The binder covers a mixed surface on a bacterial acetyltransferase: a largely hydrophobic patch of strands and neighbouring loops, and beside it a long C-terminal stretch rich in charged residues and prolines. The binder is a nanobody (VHH), numbered sequentially along its chain rather than by an antibody scheme. All structures and binding outcomes here are computed, not measured.

Target sequence: MRVWKMDIGEGAIISRSAKLDKTNPRGIHIGKYSVVAFGAAILTHDWVNDRNRDVRIGDNCFIGAHAIILPGVTIGDNCIVSAASVVARDIPAGSLVAGNPARVVESNVKTTHYGIRVRERIEPPESHYVESRNPAEPRQR

Starting nanobody: QVQLVESGGGLVQAEGSLRLSCLVSGDIGGRNIMGWYRQAPGKQREFVARIILDMATEYADSVRGRFTISKDNSKKTLYLQMGSLQPEDTAVYYCRLEFDGYYWGQGTQVTVSS

Backbone model:
Amino acid sequence: MRVWKMDIGEGAIISRSAKLDKTNPRGIHIGKYSVVAFGAAILTHDWVNDRNRDVRIGDNCFIGAHAIILPGVTIGDNCIVSAASVVARDIPAGSLVAGNPARVVESNVKTTHYGIRVRERIEPPESHYVESRNPAEPRQR
Amino acid sequence: QVQLVESGGGLVQAEGSLRLSCLVSGDIGGRNIMGWYRQAPGKQREFVARIILDMATEYADSVRGRFTISKDNSKKTLYLQMGSLQPEDTAVYYCRLEFDGYYWGQGTQVTVSS
């Protein structure tokens, strides 16, 4: 994959079945700890106008199964794109989007790594360890 | 409300095997991280293994090759198959869930005698 030179952030998980547009691989930017689920497509060439247009996906996002991200779209941090959505315009950070064309259905969404939602929850008090900022890497003592 | 209940701990001789189970009560969907942590007396709780979004598995270096994490979504159960157990694996083992927050079980004791 080094020959494709895609900009894939640390800790991102990309399904083997995701369709990352190889016509313009340098136009693909995926933030840290974001997920591209199975069958999702990231398109960076606008065939209608025969132009390359970058796609930028922020940190801590979840791009749902079979979602389609159209050329030139920027998705902010902490976004959840519902399965089978078609994202045709920029999405503000902290959004849950759905549909074709995708629309914001919820704002002020908070996520941690891999686009997992966070709500107010108090952990049991018996815990004495410090939670890693990266859940995939345990904190060294 | 989501609750986690571990079971399957016990006393086992070195080089033995145990299988831990973690039953999840409640509806958690598919977008979650489930894992196992352990805490020996006087030590901080440490990561053992996890399954991320049913897409990836990770293991602590100290258990790689000896432990296997798996889950059965139809039974809402996470497993840890522990093989080639050594006395240093002695700890309370905790199930952890990341789903709309963080959840811990009460723990199950594993004791490995030499």

At the outset, the binder's CDR1 and CDR2 lie over the target's Ile13, Val35, Phe62, Tyr114 and Ile116, while CDR3 forms salt bridges to the target's Arg119 and Glu131. Each step alters the reference, meaning the best design so far.

Computed against the starting design, Tyr102 to Gly in CDR3 is negative for binding. The tyrosine only grazes the target's Thr112, yet without it the binder cannot be placed reliably. So light a contact hardly explains this; perhaps glycine leaves the loop too flexible.

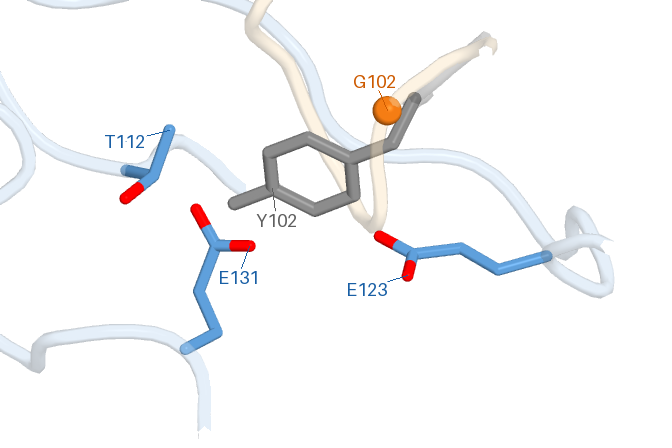
Tyr102 to Gly, overlaid on the reference pose near the target's Thr112, Glu123 and Glu131, with the old side chain gray, the new one orange and target residues blue. Dashes in these pictures mark polar contacts in a single prediction; a bond that most other predictions lack is treated as absent in the text.

Where Ile52 to His and Tyr103 to Phe are made together, predicted affinity drops sharply, and no dependable pose emerges. The binder's Ile52, in CDR2, sits against the target's Ile13 and Tyr114, whereas its Tyr103 has no consistent partner. A polar ring in that greasy spot is the likelier culprit, though the pair is not separated.

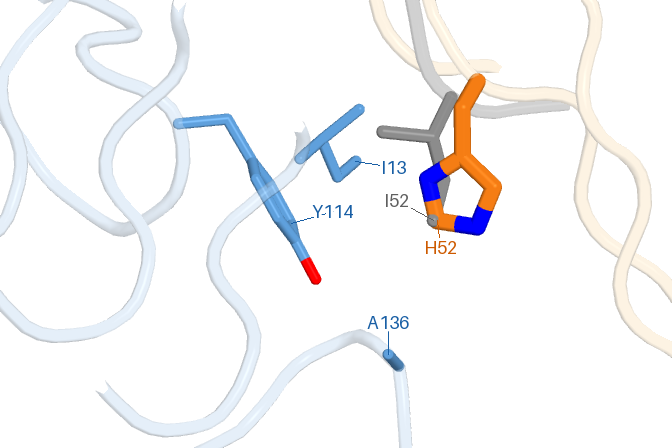
Ile52 to His, overlaid on the reference pose beside the target's Ile13, Tyr114 and Ala136.

Next come Arg50 to Leu, Glu58 to Met and Asp100 to Phe: modelled binding deteriorates, and the placement becomes uncertain. In the reference, CDR2's Arg50 and, faintly, Glu58 touch the target's Ala136, and CDR3's Asp100 pairs with the target's Arg119. Trading these charges for hydrophobic groups may suit so polar a region poorly.

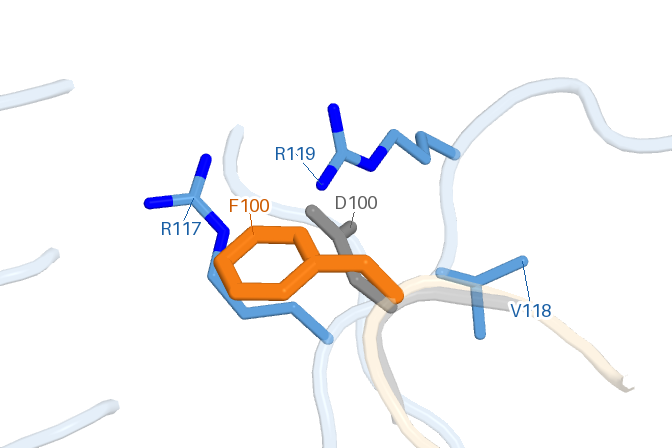
Asp100 to Phe, overlaid on the reference pose by the target's Arg117, Val118 and Arg119.

With Arg50 to Tyr, Ile52 to Leu and Met55 to Gln, all in CDR2, engagement with the target is expected to fade. No convincing complex forms. The methionine had lain against the target's Ile13, Ser15 and Val35, where an amide is plausibly less welcome, but any of these changes could be responsible.

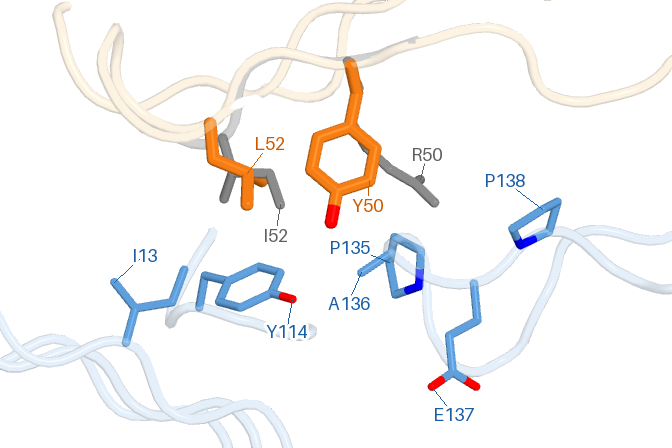
Arg50 to Tyr and Ile52 to Leu, overlaid on the reference pose near the target's Ile13, Tyr114 and Ala136.

For Glu98 to Val in CDR3, the model expects binding to rise. The glutamate only brushes the target's Thr112 and Ile116, while valine settles against Ile116. The pose shifts, and the binder's Tyr102 gains a hydrogen bond to the target's Thr112. A small hydrocarbon probably suits this neighbourhood better than a carboxylate that needs water or a partner. This variant becomes the reference.

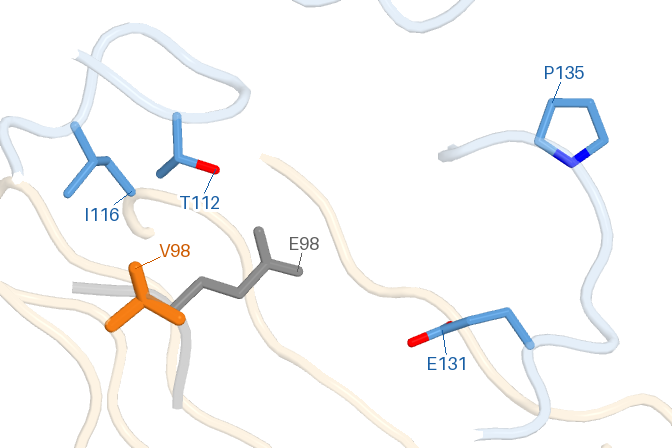
Glu98 to Val, with the target's Thr112, Ile116, Glu131 and Pro135.

Leu53 to Phe, Val98 back to Glu and Asp100 to Tyr compute as strongly negative for binding, leaving no trustworthy pose. CDR2's Leu53 nestles among the target's Val35, Phe62, Tyr114 and Ile116, where a ring may be too large. The step also undoes the valine's gain and removes the salt bridge to the target's Arg119, so blame cannot be assigned.

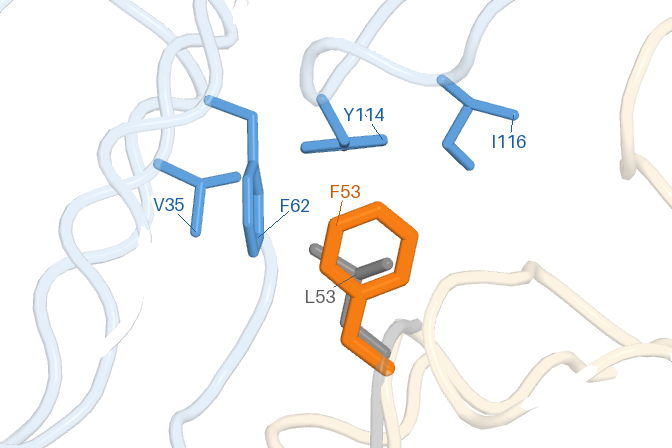
Leu53 to Phe, overlaid on the reference pose among the target's Val35, Phe62, Tyr114 and Ile116.

Where Arg50 to Lys and Glu58 to Gln are made, predicted affinity climbs. In the current pose the binder's Arg50 bridges to the target's Glu131, and lysine keeps that bridge. The binder's Gln58 still touches the target's Ala136, but its hydrogen bond goes to the backbone of Asn134 instead of Ala136. The framework joins in, Phe47 meeting the target's Ser132 and Asp61 hydrogen bonding to the target's Asn134. Shedding a negative charge near an acidic stretch may help. Both changes are carried forward.

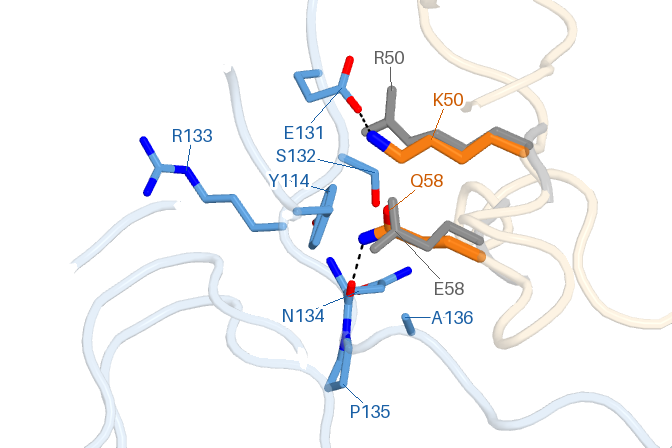
Arg50 to Lys and Glu58 to Gln, along the target's Glu131 to Ala136.

Then come Leu53 to Gln, Val98 to Ile and Tyr102 to Trp: modelled binding falls below the reference. The glutamine hydrogen bonds to the backbone of the target's Tyr114 but loses Val35, and the isoleucine makes only glancing contact. The tryptophan gives up a hydrogen bond to the backbone of the target's Arg121 while spreading to Val118 and Pro124. A polar group in the hydrophobic patch is a reasonable suspect, though unproven.

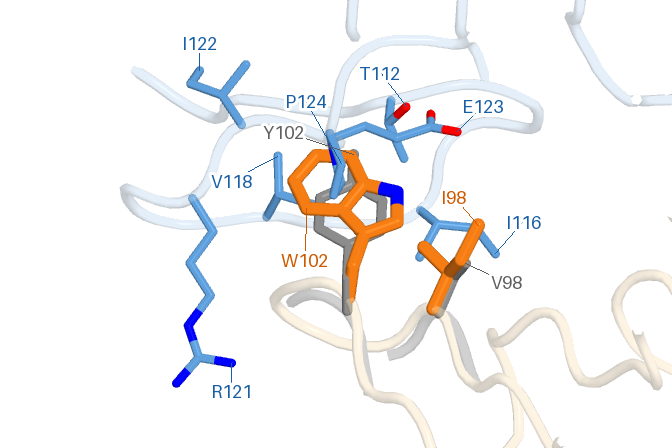
Val98 to Ile and Tyr102 to Trp, with the target's Ile116, Val118 and Arg121 to Pro124.

The variant with Tyr59 to Trp, Asp100 to Gly and Tyr102 to Trp is predicted to engage the target more firmly. CDR2's position 59, previously marginal, now touches the target's Glu137 and hydrogen bonds through its backbone to the target's Asn134. The glycine forfeits the salt bridge to the target's Arg119, but its backbone now bonds to that residue as well as Arg117, perhaps because the loop can approach more closely. The binder's Trp102 covers the target's Thr112, Val118 and Glu120 through Pro124. Credit belongs to the set, which becomes the reference, and suggests that this tryptophan was not the previous step's problem.

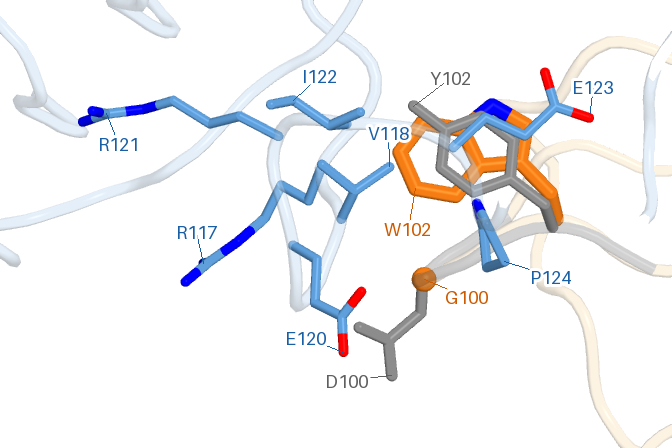
Asp100 to Gly and Tyr102 to Trp, with the target's Arg117, Val118 and Glu120 to Pro124.

For Val98 to Pro, Phe99 to Tyr and Gly101 to Asn, the model expects binding to fall steeply, and it settles on no clear pose. The original residues only skim the target's Thr112 and Ile116 to Val118, so lost contacts explain little. Adding a proline and removing a glycine may distort CDR3 where its backbone pairs with the target.

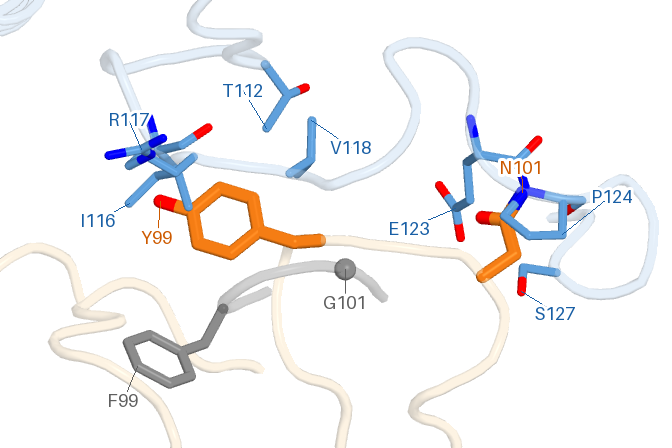
Phe99 to Tyr and Gly101 to Asn, overlaid on the reference pose near the target's Ile116, Arg117 and Val118.

Computed on its own, Ile52 to Leu is heavily negative for binding. The isoleucine's fit against the target's Ile13 and Tyr114 gives way to an uncertain placement of the whole binder. Leucine is just as large and hydrophobic, so the site seems to read shape, perhaps isoleucine's branch next to the backbone. That also fits the earlier variants at this position.

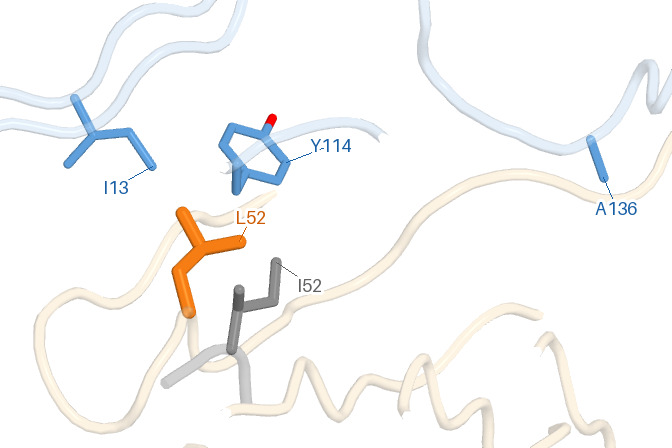
Ile52 to Leu, with the target's Ile13, Tyr114 and Ala136.

Where Arg96 to Tyr is made, at the base of CDR3, predicted affinity plunges. The arginine forms a salt bridge with the target's Glu123 and a hydrogen bond with Tyr129; tyrosine finds no lasting partner. The pose moves, and although the binder's Trp104 picks up the target's Pro125, its Tyr37, Phe47 and Ile51 lose the target's Glu131, Ser132 and Arg139, respectively. The arginine appears to hold a much wider interface in register.

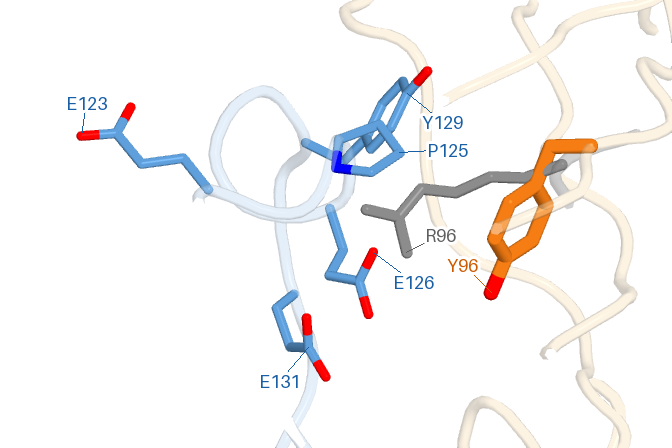
Arg96 to Tyr, with the target's Glu123, Pro125, Tyr129 and Glu131.

Next are Ile33 to Val in CDR1 and Ala56 to Ser in CDR2: modelled binding holds about steady. Valine keeps the contacts with the target's Tyr114 and Ile116, while serine sits more loosely than alanine against the target's Ile13. The binder's Ile51, Thr57 and Gln58 lose interactions with the target's tail, at surprisingly little apparent cost. The reference stays.

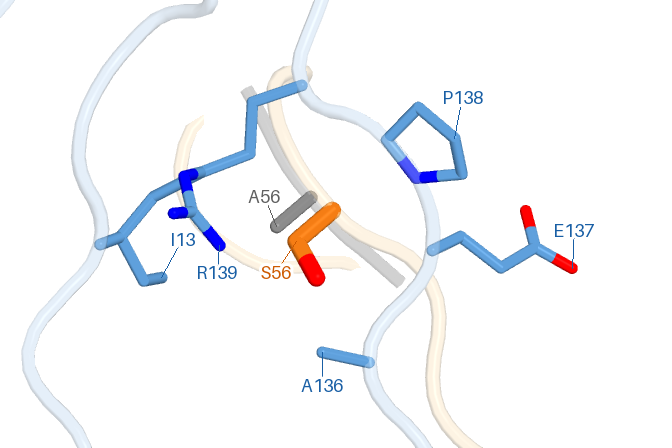
Ala56 to Ser, with the target's Ile13 and Ala136 to Arg139.

The Arg96 to Gly variant's engagement is predicted to fade drastically, with no credible pose left. The links to the target's Glu123 and Tyr129 again have no arginine to make them. Since both a large ring and no side chain fare badly, the missing charge and hydrogen bonding are a better explanation than crowding.

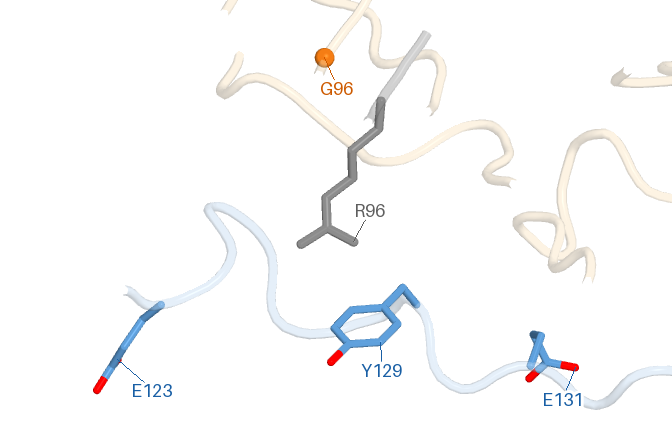
Arg96 to Gly, overlaid on the reference pose by the target's Glu123, Tyr129 and Glu131.

For Ile33 to Leu, the model expects binding to rise. Leucine stays against the target's Tyr114 but releases Ile116, which the binder's Phe99 now contacts more fully. The gain may come from CDR1 and CDR3 sharing this hydrophobic surface more comfortably. The change is kept.

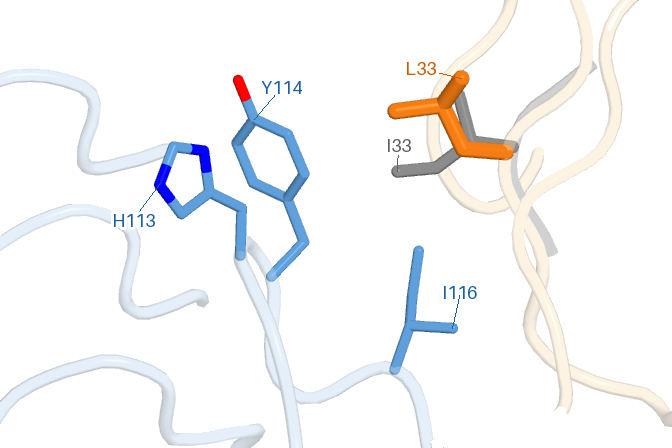
Ile33 to Leu, with the target's His113, Tyr114 and Ile116.

That design is the best of the run, with a confidently modelled interface and predicted binding far better than at the start. It carries Ile33 to Leu, Arg50 to Lys, Glu58 to Gln, Tyr59 to Trp, Glu98 to Val, Asp100 to Gly and Tyr102 to Trp.

Final nanobody: QVQLVESGGGLVQAEGSLRLSCLVSGDIGGRNLMGWYRQAPGKQREFVAKIILDMATQWADSVRGRFTISKDNSKKTLYLQMGSLQPEDTAVYYCRLVFGGWYWGQGTQVTVSS

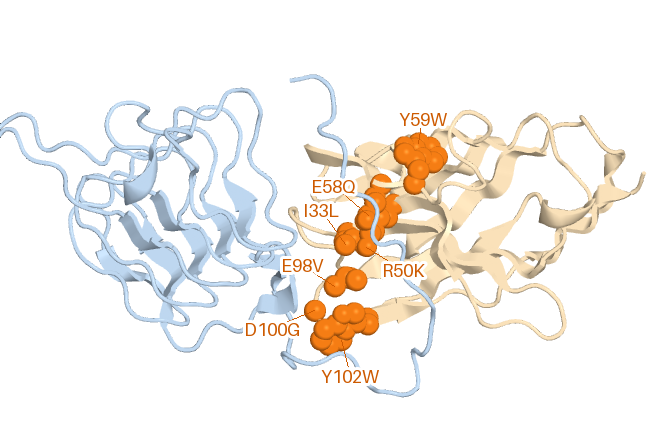
The whole final complex, with the target pale blue, the binder pale orange and side chains that differ from the start as orange spheres.

Over the target's Ile13, Val35, Phe62, Tyr114 and Ile116, the predictions favor well-fitted aliphatic side chains on the binder: Leu33, Ile52 and Leu53, with Val98 rather than glutamate at the edge. Shape matters, since exchanging isoleucine for leucine helps at position 33 and is very costly at 52.

Along the target's C-terminal stretch, they favor positive charges facing the acids, with the binder's Arg96 at the target's Glu123 and its Lys50 at the target's Glu131. The binder's framework and CDR2, including Gln58 and Trp59, add hydrogen bonds, many involving backbone. In CDR3, Gly100 pairs with the backbone of the target's Arg117 and Arg119, and Trp102 offers a broad ring to the loop that follows, though these two gain only as part of a set.

The clearest things to avoid are replacing the binder's Arg96 or Ile52 and stripping position 102 to glycine. Polar or aromatic residues at 53, uncharged ones at 50, aromatics at 100 and proline at 98 also look unfavorable in the predictions, but each is seen only alongside other changes.